# Designing a minibinder against a HicA family toxin

The target is a type II toxin-antitoxin system HicA family toxin from Alphaproteobacteria.

Target sequence: MISRRRMSAWCNRTHFMLAFFASNSHLAPMNSKHRKTLAAVFTDPVSGTIEWAAVESLLLAVGARLIEGSGSRVRLEKDGEVATFHGPHPAKEAKRYQVRDARDFLERIGVRP

Starting minibinder: QNYSAAQKKSYKNEALKVLKQAKKMGKEMEGEEVLGKLAKEFIKLAKEFKKAVEAKDLDVAKAQKLWAKMAKVVKKLVKQADKEMAKALGLENQ

Computed backbone of the complex, before any changes:
């Protein structure tokens, strides 16, 4: 016979662990969307159609940490490598030079498609 | 993949936290058919993850896959625990 107190403890601990895994999502393997974005970033000639949000999501997914974000400026760090970007405004697509900068950063931290 | 010393330390720290929590779940859910099985699977994966991150030649892809498998088991644990609580509350209202 399971008491309400015991079942409540189960719910509390399982939900705590769910939040724990969500807060450490960078430890999970990249999803298929991230892998497609990674492939697109490394495509030549340099793409002008990749959404900046997808590039940013990819950089976070490979373990880069946001170390500064103010307005349109975003700075990311991984393994001592730093990359700085300004969001493409008013367009939502990353500028080609931003895609090149993202590619260079990914190469420096050892990430390739 | 290249891994920094900081990343390896982070994986090791998280592995210890996860295994401790998985073992607590195992004790709390001991004797339960579904929850107990899921908790045992979580403990097994947590032990495998700890071994993988402690290995001399860290295989990042393996560690990440184990992390994802643990996350899936935790989602199943959440769903099952919530289901059993909801059923118990429904039976009480009868």
């Amino acid at each position: 016979m399971i008491s309400r107190r015991r079942m409540s403890a189960w719910c509390n601990r399982t939900h705590f662990m769910l939040a724990f895994f969500a807060s450490n999502s960078h430890l999970a393997p990249m999803n298929s969307k991230h892998r497609k974005t990674l492939a697109a970033v490394f495509t030549d000639p340099v793409s002008g159609t990749i959404e900046w949000a997808a590039v940013e999501s990819l950089l976070l997914a490979v373990g880069a940490r946001l170390i500064e974000g103010s307005g349109s400026r975003v700075r990311l760090e991984k393994d001592g490598e730093v990359a700085t970007f300004h969001g493409p405004h008013p367009a939502k697509e990353a500028k080609r030079y931003q895609v090149r900068d993202a590619r260079d950063f990914l190469e420096r931290i050892g990430v390739r498609p | 993949q290249n891994y920094s010393a900081a990343q390896k330390k982070s994986y090791k720290n998280e592995a210890l936290k996860v295994l401790k929590q998985a073992k607590k779940m195992g004790k709390e859910m001991e004797g339960e058919e579904v929850l107990g099985k899921l908790a045992k699977e979580f403990i097994k994966l947590a032990k495998e993850f700890k071994k993988a991150v402690e290995a001399k030649d860290l295989d990042v892809a393996k560690a990440q896959k184990l992390w994802a498998k643990m996350a899936k088991v935790v989602k199943k644990l959440v769903k099952q625990a919530d289901k059993e609580m909801a059923k118990a509350l429904g039976l009480e209202n009868q």

Every structure and change in binding described here comes from computer predictions of the interface, not from measurement.

## The binder's helices

The first candidate puts proline in place of Lys37, in the binder's helix 2, and ranks far better than the starting design. The starting design cannot be placed on the target with confidence, whereas this one can. Pro37 makes no consistent contact with the target, so its contacts don't explain the gain. Proline restricts the backbone and may act by adjusting the binder's shape. This candidate becomes the template, the best design so far, on which new substitutions are made and against which they are judged.

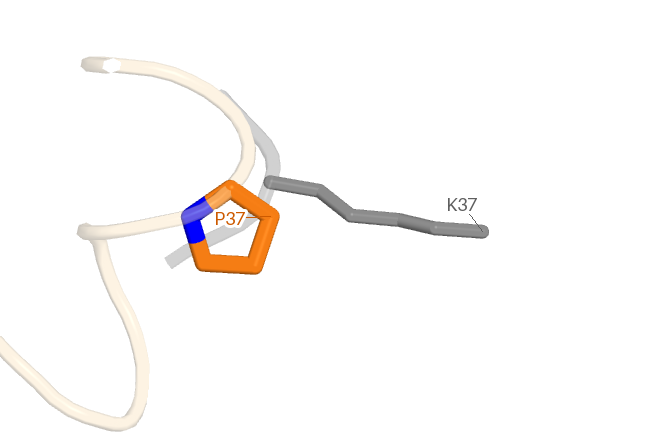
Proline in place of Lys37, with the old side chain in gray and the new one in orange; target residues, blue in these close-ups, are too distant to appear here. Only one of the repeated predictions is pictured each time, with dashes for its possible hydrogen bonds; the discussion ignores those that don't recur across predictions.

With phenylalanine in place of Gln64, in helix 3, predicted affinity decreases. Both side chains rest against the target's Leu27, Ala28 and Pro29, so the ring finds no new partner. Elsewhere, binder Glu28 gains a salt bridge to target Arg13, but binder Gln7 and Ser10 lose their hydrogen bonds to target Gly110 and Asp79. The bulkier residue may shift the binder at the expense of those bonds. Gln64 stays.

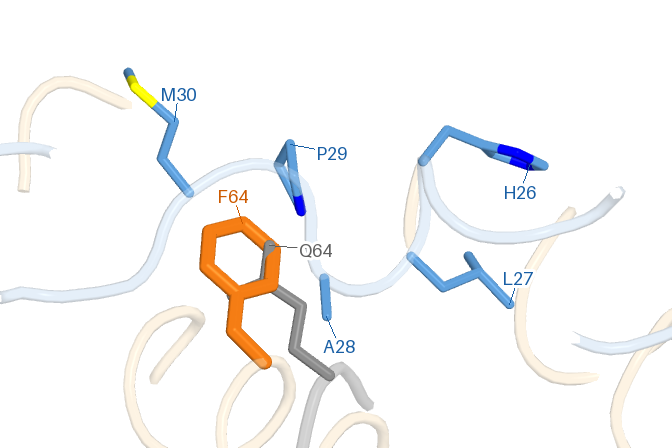
Phenylalanine in place of Gln64, beside target residues His26 through Met30.

Phenylalanine in place of Met29, in helix 1, makes a far poorer predicted binder. The methionine lies against the target's Met17, while the new candidate has no reliable docked position. A rigid ring may be harder to accommodate than a flexible chain in this particular template, which remains unchanged.

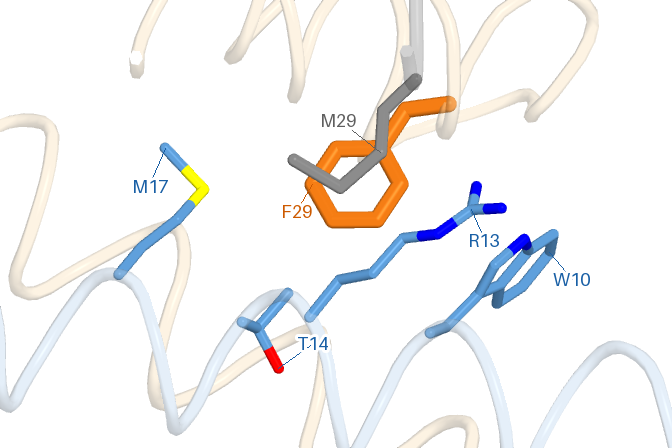
Phenylalanine in place of Met29, overlaid on the template's pose near target Trp10, Arg13, Thr14 and Met17.

## The N-terminal segment and helix 3

The next candidate combines tyrosine in place of Gln7, phenylalanine in place of Met29 and arginine in place of Val74, and it ranks better. Near the start of helix 1, Gln7 touched target Gly110 and hydrogen-bonded to its backbone. Tyr7 bonds to the backbone of target Val62 instead and spreads across Lys78, Ile109, Gly110 and Val111. Phe29 now settles against the target's Trp10, Arg13 and Thr14. In helix 3, Arg74 keeps the valine's contacts with target Met17 and Phe21 but not Leu18.

The binder's N-terminal loop also engages, with Gln1 reaching target Met30 and Arg35, and Asn2 pairing backbone to backbone with target Arg112. Some packing is lost at binder Ala22, Val34 and Gln64. This comparison cannot divide the credit among the substitutions, though it shows that the effect of Phe29 depends on its company. All three enter the template.

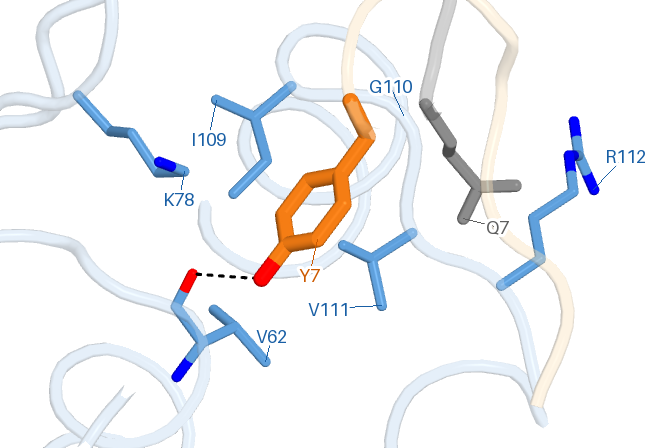
Tyrosine in place of Gln7, with target Val62, Lys78 and Ile109 through Arg112.

Proline in place of Ser4, in the N-terminal loop, is computed to be strongly unfavorable. Ser4 forms a backbone-to-backbone hydrogen bond with target Gly110. Proline still touches that glycine, but the bond disappears, along with the Asn2 pairing and the Gln1 contacts. Proline has no amide hydrogen and little backbone freedom, which probably keeps the loop from lying along the target's C-terminal tail. The template keeps serine.

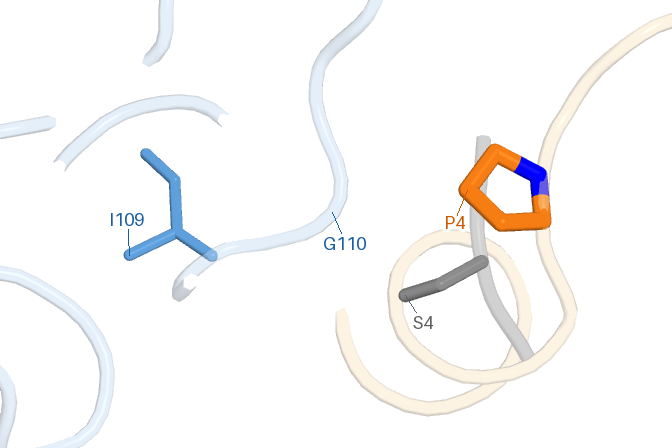
Proline in place of Ser4, next to target Ile109 and Gly110.

Leucine in place of Met70, in helix 3, leaves predicted affinity about the same. Methionine reaches the target's Phe21, while the shorter leucine has no lasting contact, and binder Met25, Ala71 and Arg74 also give up some packing. The methionine's contact seems dispensable, but with nothing gained, Met70 stays.

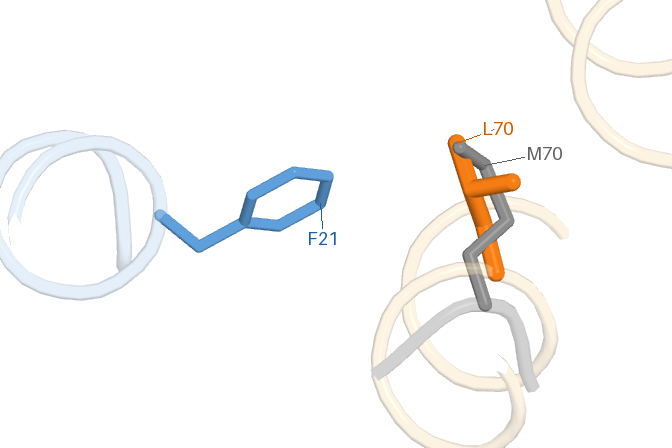
Leucine in place of Met70, near target Phe21.

One position along, phenylalanine in place of Ala71 also ranks about level with the template. Either residue touches target Phe21, while the candidate loses the contacts of binder Met70 with Phe21 and binder Leu35 with target Trp10. There appears to be room for a ring but no net reward for it, and the alanine is retained.

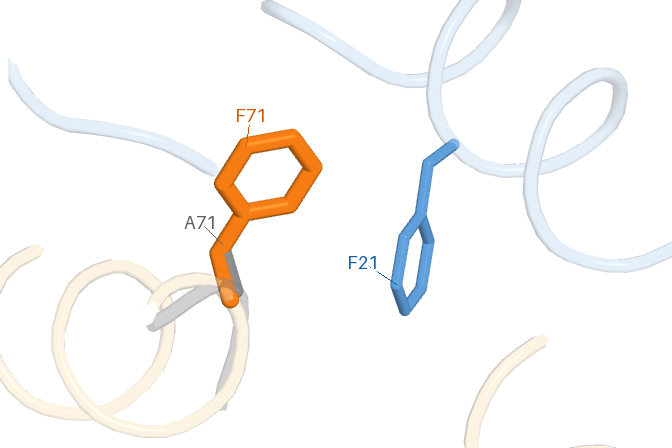
Phenylalanine in place of Ala71, beside target Phe21.

With leucine in place of Asn2, isoleucine in place of Tyr11 and threonine in place of Glu84, predicted affinity decreases sharply. In the template, Asn2 hydrogen-bonds to the backbone of target Arg112 and Pro113. Tyr11, in helix 1, lies on target Leu27 and bonds to its backbone, and Glu84, in helix 3, touches target Trp10. The candidate yields no trustworthy complex, so this comparison cannot show which substitution does the damage. None is kept.

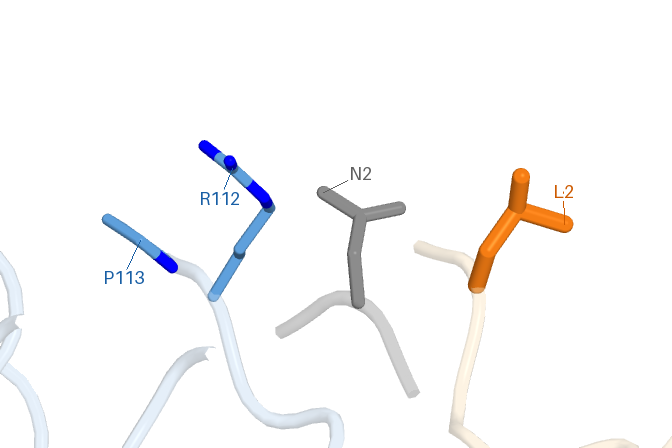
Leucine in place of Asn2, overlaid on the template's pose by target Arg112 and Pro113.

Glutamine in place of Tyr3 ranks far worse. The tyrosine sits in the N-terminal loop against target Val111, and the glutamine finds no stable partner. As with Pro4, the contacts of Gln1 and the backbone pairing of Asn2 go too. Packing a ring against the nonpolar valine may help hold the whole loop in position, so Tyr3 remains.

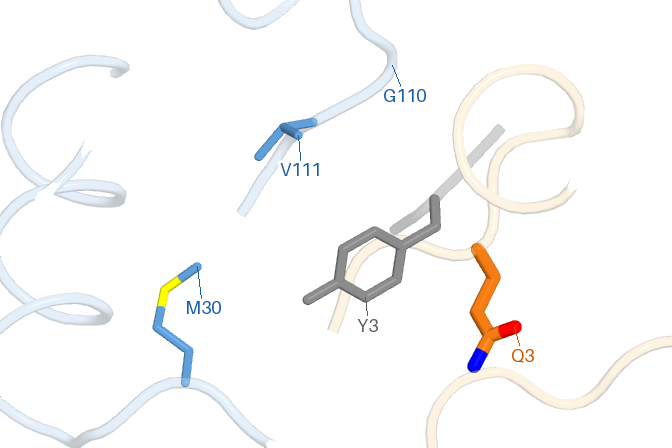
Glutamine in place of Tyr3, with target Met30, Gly110 and Val111.

## Along helix 1

Isoleucine in place of Tyr11, now on its own, gives a far poorer predicted binder. The tyrosine's packing and hydrogen bond at target Leu27 give way to an uncertain binding position. Isoleucine is hydrophobic, but it is shorter and its side chain cannot form hydrogen bonds, so hydrophobicity alone seems insufficient. This substitution could account for the earlier triple candidate's result, leaving the effects of Leu2 and Thr84 unknown. Tyr11 is kept.

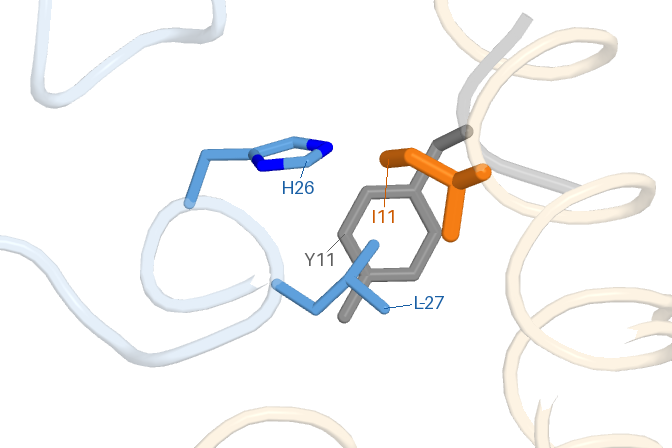
Isoleucine in place of Tyr11, overlaid on the template's pose near target His26 and Leu27.

A helical turn farther on, tyrosine in place of Ala15 is computed to be highly unfavorable. The alanine only grazes target Leu27, and with tyrosine there is no dependable model of the complex. Slight contact need not mean spare room, and a large ring here plausibly crowds the interface. The template holds on to alanine.

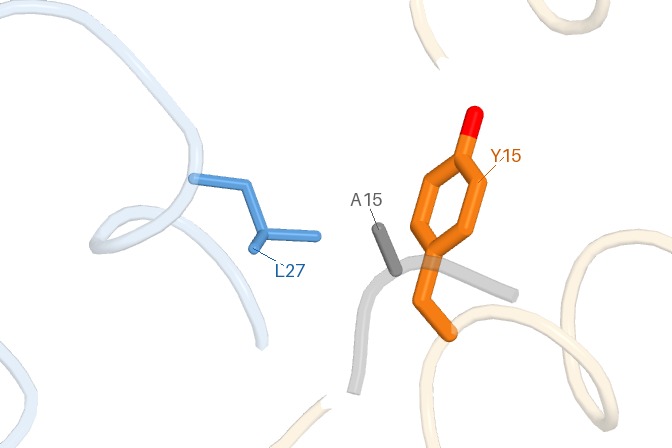
Tyrosine in place of Ala15, overlaid on the template's pose beside target Leu27.

Predicted affinity decreases steeply with glutamate in place of Tyr7. The tyrosine bonds to target Val62 and covers Lys78 and Ile109 through Val111, whereas the glutamate candidate cannot be docked with confidence. Although the target's lysine offers an opposite charge, the site seems to favor a broad ring over a smaller, charged group that is costly to shield from water. Tyr7 stays.

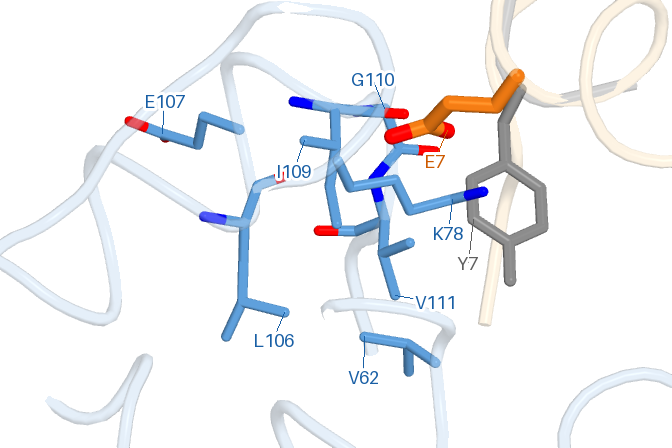
Glutamate in place of Tyr7, overlaid on the template's pose among target Val62, Lys78, Leu106, Glu107 and Ile109 through Val111.

Lysine in place of Glu28 makes little difference to the ranking. Glutamate forms a salt bridge with target Arg13, and lysine puts a like charge beside that arginine while still packing against it. Tolerance of this reversal suggests that the salt bridge contributes little, perhaps because water screens the charges. The template keeps Glu28.

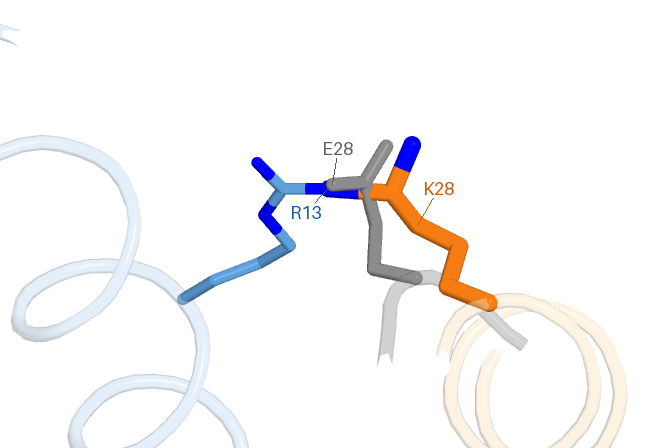
Lysine in place of Glu28, next to target Arg13.

Alanine in place of Val18 yields a better predicted binder. Valine touches the target's Phe20 and Asn24, and alanine only Phe20, so added contact is not the explanation. Alanine favors helices more than the beta-branched valine does, and its smaller size may let helix 1 sit more comfortably against the target. Ala18 joins the template.

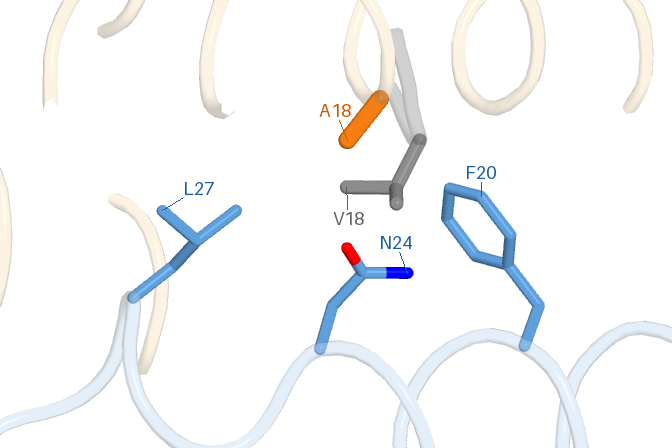
Alanine in place of Val18, with target Phe20, Asn24 and Leu27.

With tryptophan in place of Tyr11, predicted affinity is essentially unchanged. Tryptophan still lies on target Leu27, and its hydrogen bond goes to the backbone of His26 rather than Leu27. Contacts elsewhere reshuffle, with binder Gln1, for example, trading target Arg35 and Leu38 for Pro113. Set beside the isoleucine result, this suggests that position 11 needs a large aromatic side chain able to donate a hydrogen bond. Tyrosine already provides that and remains.

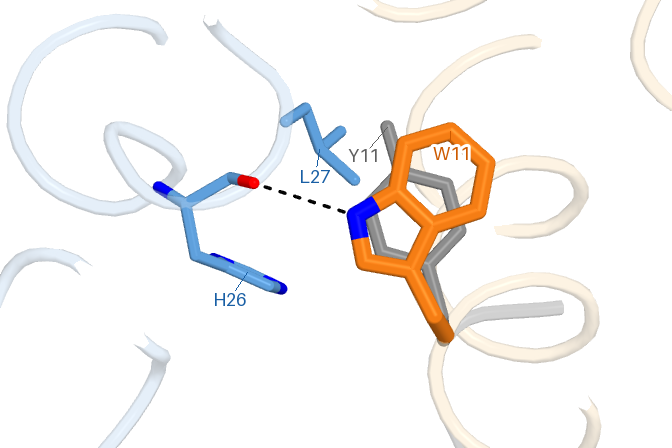
Tryptophan in place of Tyr11, beside target His26 and Leu27.

Glutamine in place of Tyr7, a return to the starting residue, ranks far worse. It restores the hydrogen bond to target Gly110 but gives up the bond to Val62 and the packing on Lys78 and Val111. Binder Gln1 also lets go of target Met30, Arg35 and Leu38. Because Phe29 and Arg74 are still present, this candidate isolates the value of Tyr7, which appears both to cover its own site and to support the N-terminal loop. The tyrosine stays.

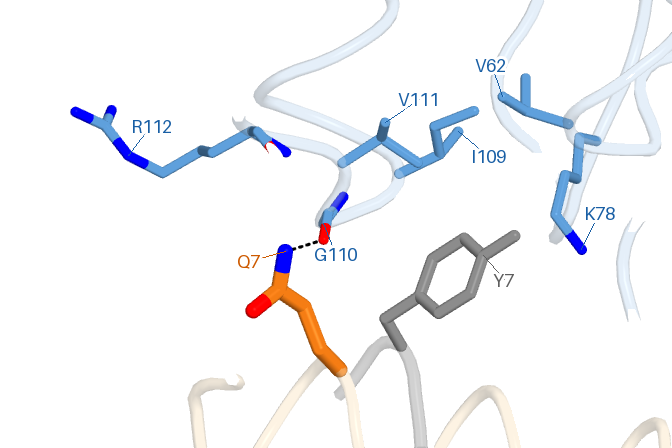
Glutamine in place of Tyr7, with target Val62, Lys78 and Ile109 through Arg112.

## Helix 3 and position 7

Tryptophan in place of Ala68, in helix 3, is computed to be roughly neutral. Alanine only brushes target Pro29, and tryptophan packs against it, but binder Ala18 loses touch with target Phe20. The gain and loss may offset each other, and the substitution is not adopted.

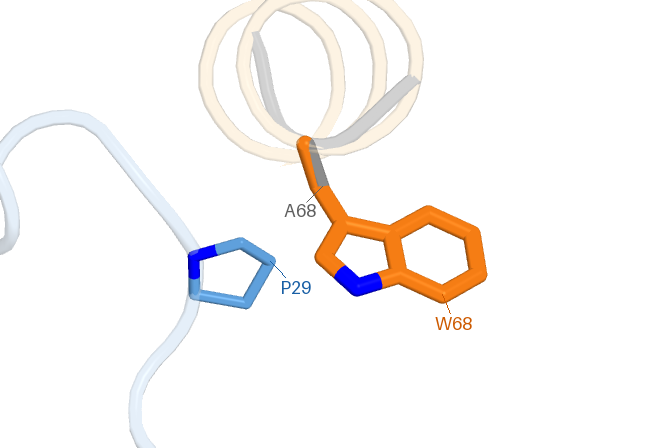
Tryptophan in place of Ala68, near target Pro29.

A candidate with glutamine in place of Tyr7, glycine in place of Ala71 and valine in place of Arg74 is a poorer predicted binder. Gln7 again bonds to target Gly110 without the tyrosine's packing, and the Gln1 contacts again disappear. Gly71 scarcely reaches target Phe21, while Val74 touches target Met17, Leu18 and Phe21, just as the arginine does in this template. Binder Ala22 gains contact with target Phe21, and binder Phe29 with target Thr14 and Met17. The drop is milder than with Gln7 alone, so the helix 3 substitutions may partly compensate, though their effects cannot be separated. None is carried forward.

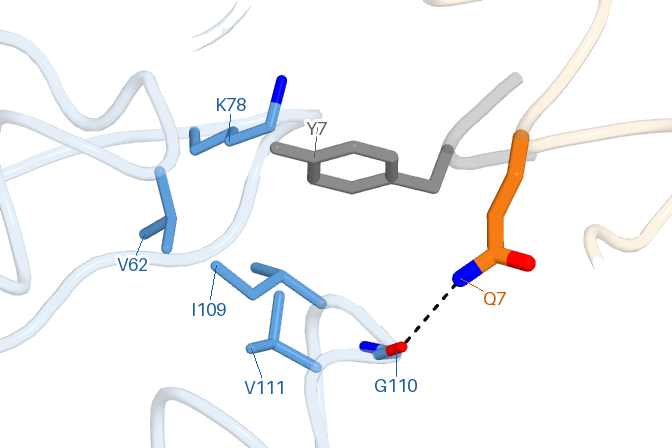
Glutamine in place of Tyr7, among target Val62, Lys78 and Ile109 through Val111.

## The whole interface

The best design overall carries Tyr7, Ala18, Phe29, Pro37 and Arg74. It ranks far better than the starting design, and its interface is predicted with confidence.

Final minibinder: QNYSAAYKKSYKNEALKALKQAKKMGKEFEGEEVLGPLAKEFIKLAKEFKKAVEAKDLDVAKAQKLWAKMAKVRKKLVKQADKEMAKALGLENQ

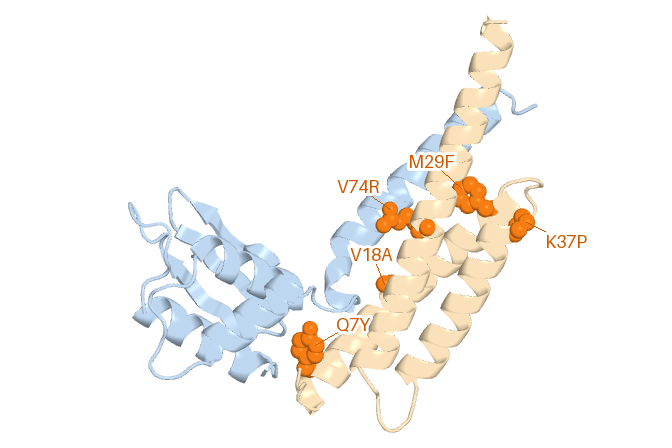
The final complex, with the target in pale blue, the binder in pale orange and side chains that differ from the start as orange spheres.

Along the target's C-terminal tail, the predictions favor a binder loop that pairs backbone to backbone with Gly110 and Arg112. That means keeping Tyr3 against target Val111 and avoiding proline at position 4. Position 7 calls for tyrosine, which combines broad packing with a hydrogen bond to target Val62, rather than glutamine or glutamate.

Near target His26 and Leu27, they favor tyrosine or tryptophan at binder position 11 over isoleucine, and glutamine over phenylalanine at position 64. Farther along helix 1, small side chains do best, with alanine preferred to tyrosine at 15 and to valine at 18. Away from the contacts, proline is favored over lysine at 37.

The target's helical face, including Trp10, Met17, Phe20 and Phe21, is covered in the model largely by nonpolar binder residues such as Met25, Phe29, Phe42 and Trp67, although Phe29 is unfavorable when introduced alone. Extra bulk at 68 or 71 brings no predicted gain, and the charge at 28 and the methionine at 70 matter little. Above all, the predictions favor preserving the aromatic residues at 3, 7 and 11 and the backbone hydrogen bonds around them.